# Side-chain chemistry at a nanobody interface

The target is a winged helix-turn-helix transcriptional regulator from Micrococcaceae: MHMLEVLEVAAEPTRKRLVQLLGSGERTVTELARHFPVSRSAISQHLLLLIEAGLLDARKDGRQRYYSLTRAGIARLKKETESFWNTELDLLAAEASQLAAGGQPTASPMAHPGEQP

The starting binder is a nanobody (VHH): QWQLVESGGGLVQAGGSLRLSCTASGRPLRYLLVGWYRQTAGNEREWVAYIEEDGDTDYADSVKGRFTISRDNAKNTVYLQMNSLKPEDTAVYYCAATVDDGDGKPAPDEIFSWGQGTPVTVSS

Predicted complex (target, then binder):
Amino acid sequence: MHMLEVLEVAAEPTRKRLVQLLGSGERTVTELARHFPVSRSAISQHLLLLIEAGLLDARKDGRQRYYSLTRAGIARLKKETESFWNTELDLLAAEASQLAAGGQPTASPMAHPGEQP
Amino acid sequence: QWQLVESGGGLVQAGGSLRLSCTASGRPLRYLLVGWYRQTAGNEREWVAYIEEDGDTDYADSVKGRFTISRDNAKNTVYLQMNSLKPEDTAVYYCAATVDDGDGKPAPDEIFSWGQGTPVTVSS
Repeated sequence: MHMLEVLEVAAEPTRKRLVQLLGSGERTVTELARHFPVSRSAISQHLLLLIEAGLLDARKDGRQRYYSLTRAGIARLKKETESFWNTELDLLAAEASQLAAGGQPTASPMAHPGEQP
Repeated sequence: QWQLVESGGGLVQAGGSLRLSCTASGRPLRYLLVGWYRQTAGNEREWVAYIEEDGDTDYADSVKGRFTISRDNAKNTVYLQMNSLKPEDTAVYYCAATVDDGDGKPAPDEIFSWGQGTPVTVSS
């Protein structure tokens, strides 16, 4: 997977909303599933993908599991989002420079070596 | 798609032992609650045992003391050791995976992945 793996997993509409719901604190799968028109098992599969990506963790208290966002996963998601926007701003700046020189805009690959994955 | 595959079933005499295996492909079992269920003809699936990702176990009263569930995450496999088998243990045995957030074992409709089943026959 490329350097945008956590962002790609979290961008799917159901998983994006799951991440948003968990932004205010930990939840059980039963609490999360109430917000969606799909089965609890479908929500569990989305949670599994988020856990595998490192964006969620679970803790057990008695027999209940509480899901929460990880600090590392949120930091990585922020880094990947910032990296994406920096790439797009560089492409826009290159296109604007080419327009100022009288040429047609062309899509170009990221030309700046300082971007981190 | 990931899959669960059961094996180890067969014919055994009362008082004997069998070890069932549930091996996953496609995804690791280590994050999941994995259970064994059994079903006789004309009946709903009955919970037998489960093992949680942290190794905590629980058993149905009818098998407690006779059956032991365990996991080997390196082999992506969960086992059910069945000792002191009785004719009433005759059934098709299924392994199942989910995440459980309740005080009990998952109901069948809360499970998101099932194996295809392995038949066990205990003769008297």

The site on the target includes helical residues V29, T30, R40, S41, S44, Q45, L47, L48, L49, I51 and E52, strand residues K60, R65 and Y67, and loop residues T28, G62, R63 and Q64. Numbering runs sequentially along each chain, not by an antibody scheme.

All structures and changes in binding described here are predicted, not measured. Each round edits the parent sequence, meaning the best design so far, and is compared with it.

## CDR3 at the rim

Round 1. Is the E110→D variant an improvement or a regression over the parent sequence?

Prediction: Neither; it performs on par. The binder's E110 only grazes target S41, whereas the shorter D110 forms a salt bridge with target R40. Binder V99 and D100 also gain packing. The contacts do not explain why these additions bring no benefit, and E110 stays.

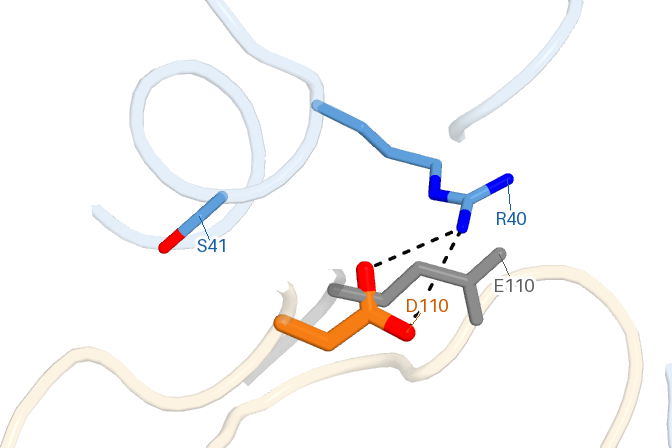
E110→D beside target R40 and S41, with the old side chain gray, the new one orange and target residues blue. These views use one predicted model apiece and draw its polar contacts as dashes; a bond that most other predictions lack is treated as absent in the text.

Round 2. How would G104→S change the interaction with the target?

Prediction: It would weaken it. Binder G104 lightly brushes target R63, and the serine variant cannot be placed reliably. The loop may need glycine's flexibility or small size, and G104 is kept.

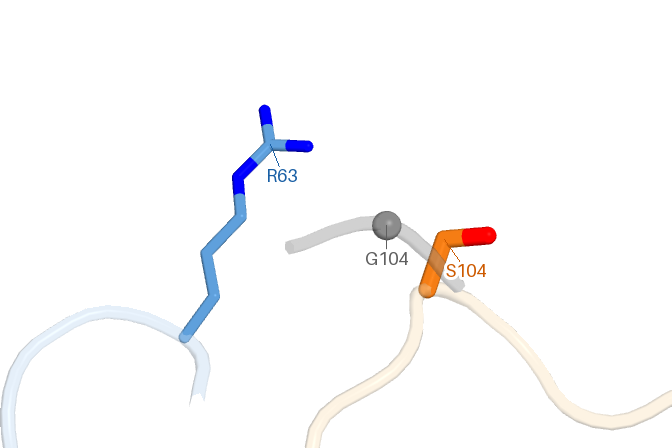
G104→S near target R63.

## CDR1 and the helical face

Round 3. In the computational model, does R27→Y tighten or loosen the complex?

Prediction: It loosens the complex greatly. Binder R27 rests against target L48, while the tyrosine variant yields no trustworthy structure. A rigid ring may fit poorly where arginine's long chain can bend. R27 stays.

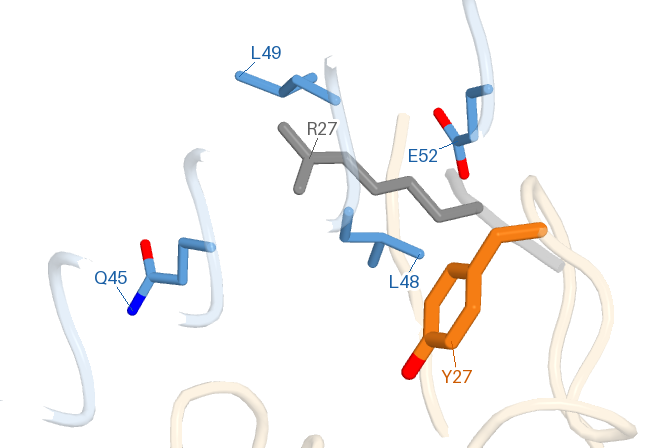
R27→Y with target Q45, L48, L49 and E52.

## CDR3 between helix and strand

Round 4. Would you expect V99→L to loosen this binder's hold on the target?

Prediction: No, it tightens the modelled hold. Binder V99 contacts only target S44, but leucine also reaches L47, I51 and Y67. The longer side chain probably fills a hydrophobic pocket, outweighing the loss of packing between binder E52 and target K60. L99 is carried forward.

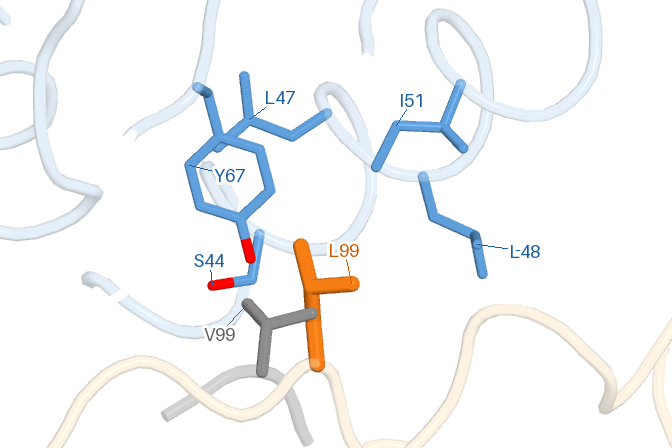
V99→L among target S44, L47, L48, I51 and Y67.

Round 5. Does D103→G make this nanobody a better binder?

Prediction: No, it is about the same. Binder D103 skims target R63 and Q64, while glycine makes a backbone-to-backbone hydrogen bond with R63. Binder D101 adds a hydrogen bond to the backbone of target T30. The side chain at 103 appears dispensable, but the parent sequence is unchanged.

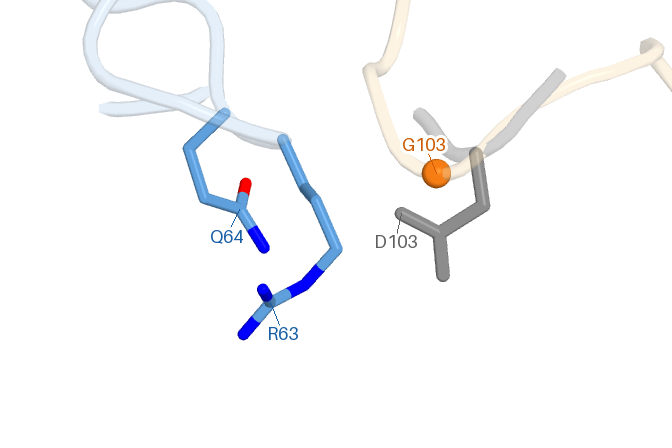
D103→G beside target R63 and Q64.

## CDR2 and the basic strand residues

Round 6. For binding, is E52→D in the binder an improvement or a regression?

Prediction: Neither; it matches the parent sequence. Both acids form salt bridges with target K60 and R65. Elsewhere, binder L99 trades target Y67 for V29, binder D101 gains hydrogen bonds to the target backbone, and binder E110 loses its salt bridge to target R40. These shifts may cancel out, and the edit is not adopted.

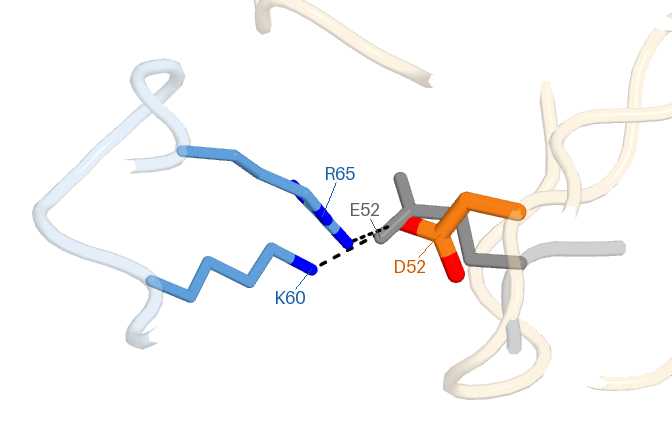
Binder E52→D with target K60 and R65.

## The far end of CDR3

Round 7. How would I111→Y alter the interaction?

Prediction: It would strengthen it. Either residue makes only glancing contact with target S41, so the benefit is probably indirect, perhaps through the way CDR3 sits. Binder D54 gains a salt bridge with target R65, and binder L99 gains packing against target V29 and a backbone hydrogen bond to R40. Y111 is carried forward.

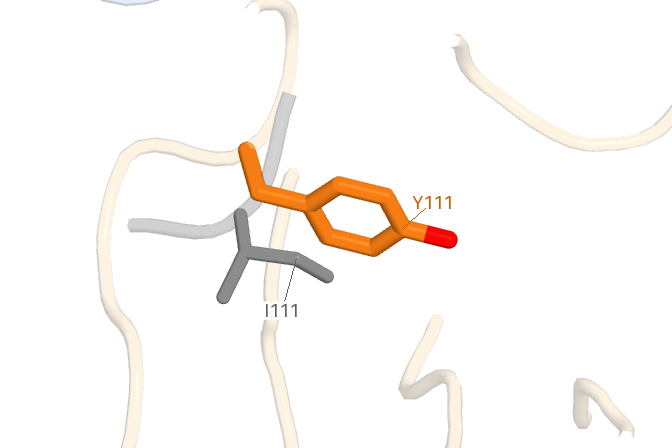
I111→Y, with no target residue close enough to be drawn.

## The middle of CDR3

Round 8. Does L99→N tighten or loosen the modelled complex?

Prediction: It loosens it considerably. Binder L99 nestles among target V29, S44, L47, I51 and Y67. Asparagine instead hydrogen-bonds to the backbone of target S44 and leans on L48. Binder Y31 also loses target L48, and binder E53 loses target R65. Since asparagine is close to leucine in size, its polarity is the likely problem. L99 stays.

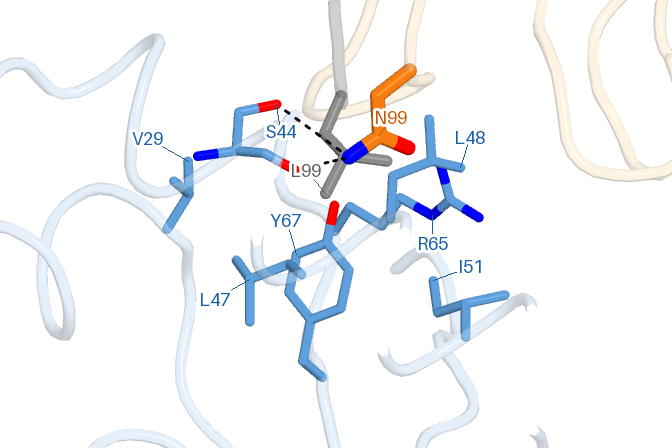
L99→N among target V29, S44, L47, L48, I51 and Y67.

Round 9. Would you expect D101→E to loosen the binder's hold?

Prediction: No, the hold is essentially unchanged. Either acid forms a salt bridge with target R40 and hydrogen bonds with T30 and the backbone of R65. Smaller contacts shift: binder R27 gains target L49, while binder D54 loses its salt bridge to target K60. The extra length seems tolerated, but D101 remains.

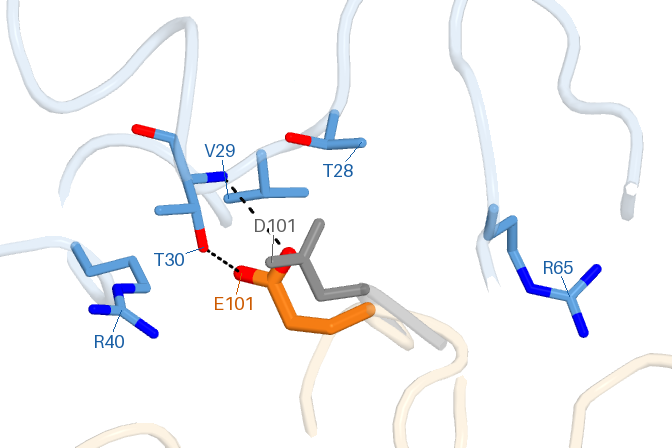
D101→E with target T28, V29, T30, R40 and R65.

## The acidic cluster of CDR2

Round 10. Does D54→T make for a better binder?

Prediction: No, it is no different. Binder D54 forms salt bridges with target K60 and R65, whereas threonine scarcely reaches R65. Those bridges may add little because other CDR2 acids lie nearby. The parent sequence keeps D54.

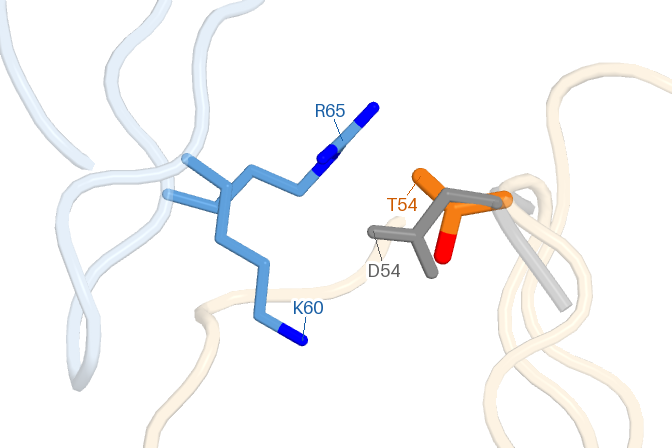
D54→T near target K60 and R65.

## CDR3 facing target L47, I51 and Y67

Round 11. Is the L99→F variant an improvement or a regression over the parent sequence?

Prediction: A regression. Phenylalanine keeps target S44, L47, I51 and Y67 and adds L48, but gives up V29 and the backbone hydrogen bond to R40. Binder D100 and D101 gain contacts, while binder Y31, E53 and D54 lose some. The ring plausibly suits the pocket's chemistry but is bulky enough to shift the binder. Leucine is retained.

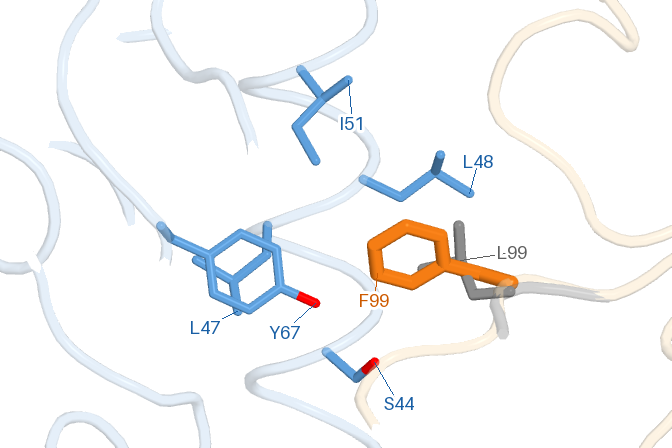
L99→F with target S44, L47, L48, I51 and Y67, the old binder laid onto the new pose.

Round 12. How would L99→T change the interaction with the target?

Prediction: It would weaken it sharply. No dependable structure emerges to compare with leucine's. Threonine is short, polar and branched near the backbone, so it presumably cannot fill the same hydrophobic space. The edit is dropped.

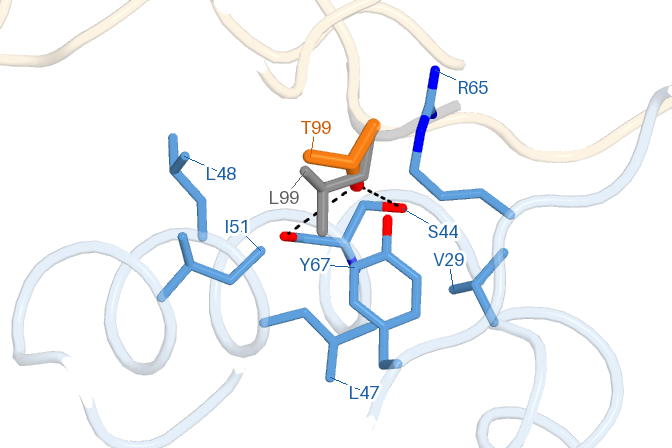
L99→T with target V29, S44, L47, L48, I51 and Y67.

Round 13. In the model, does L99→Y tighten or loosen the complex?

Prediction: It loosens the complex greatly. Tyrosine lies against target S44, L48 and Y67 and hydrogen-bonds to Y67, but loses V29, L47 and I51. Binder E52, E53 and D54 each lose a contact with target R65. A bulky ring with a polar tip seems a poor match for the pocket, and L99 stays.

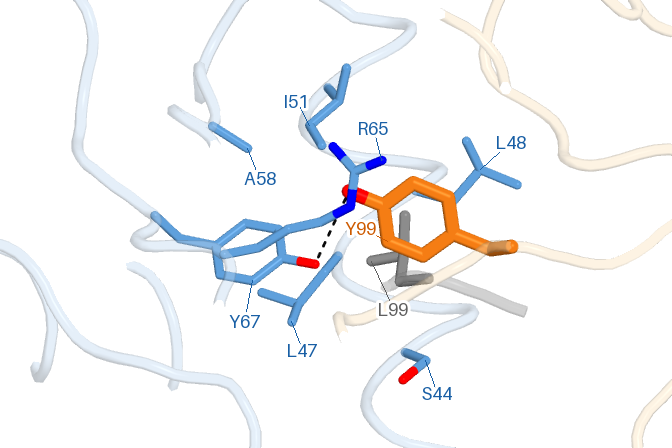
L99→Y among target S44, L47, L48, I51, R65 and Y67.

Round 14. Would you expect L99→K to loosen the hold on the target?

Prediction: Yes, by a wide margin. Of leucine's packing partners, lysine keeps only target Y67, and it brings a positive charge close to target R65. Binder E53, D54 and D100 lose contacts, although binder R27 and D101 gain some. Repulsion and lost hydrophobic packing probably both contribute. The parent sequence stands.

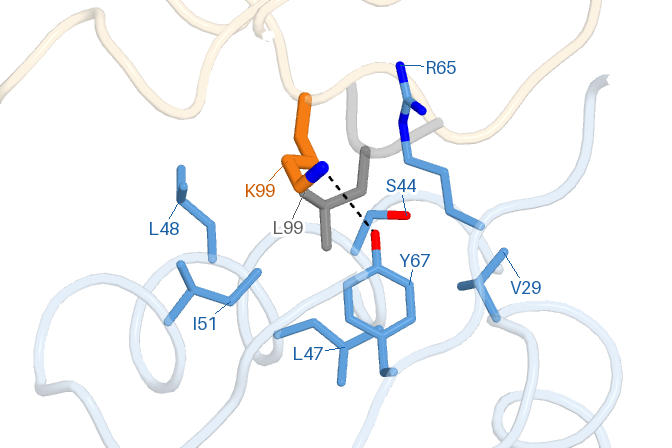
L99→K with target V29, L47, I51, R65 and Y67.

## CDR2 facing target K60 and R65

Round 15. With Y111 now in the parent sequence, does E52→D make this nanobody a better binder?

Prediction: Yes, it does. Binder D52 keeps glutamate's salt bridges with target K60 and R65, while binder D54 loses its bridge to K60, so the contacts do not explain the gain. The same edit is neutral in round 6, where the parent sequence differs only at position 111, which suggests that its value depends on Y111. D52 is carried forward.

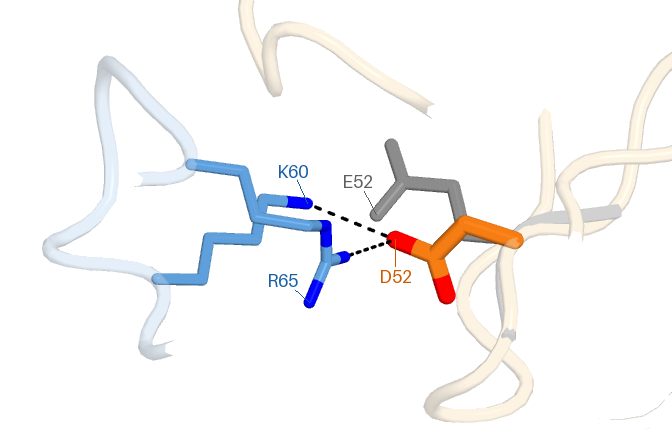
Binder E52→D beside target K60 and R65.

## The whole interface

The best design combines E52→D/V99→L/I111→Y. It is predicted to bind far better than the start, and its interface is modelled with confidence.

Its sequence is: QWQLVESGGGLVQAGGSLRLSCTASGRPLRYLLVGWYRQTAGNEREWVAYIDEDGDTDYADSVKGRFTISRDNAKNTVYLQMNSLKPEDTAVYYCAATLDDGDGKPAPDEYFSWGQGTPVTVSS

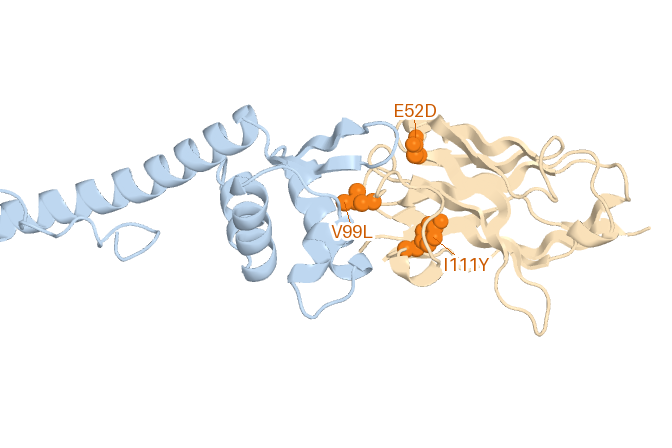
The whole final complex, with the target pale blue, the binder pale orange and the side chains that differ from the start as orange spheres.

The predictions favor a medium-sized hydrophobic side chain at binder position 99, set among target V29, S44, L47, I51 and Y67. Leucine is the best of those tried. Valine and phenylalanine do worse, and asparagine, threonine, tyrosine and lysine far worse. Binder R27, Y31, L32 and F112 cover the neighboring target L48, although only R27 is tested.

Around this core, the modelled interface sets acids against the target's basic residues. Binder D52, E53, D54, D56 and D100 engage target K60 or R65, and binder D101 and E110 engage target R40. Either acid serves at 101 and 110, and threonine can replace D54, so an extra salt bridge does not guarantee better predicted binding.

The predictions also favor tyrosine at binder position 111 and, alongside it, aspartate at 52. They argue against serine in place of G104, tyrosine in place of R27, and polarity, positive charge or aromatic bulk at position 99.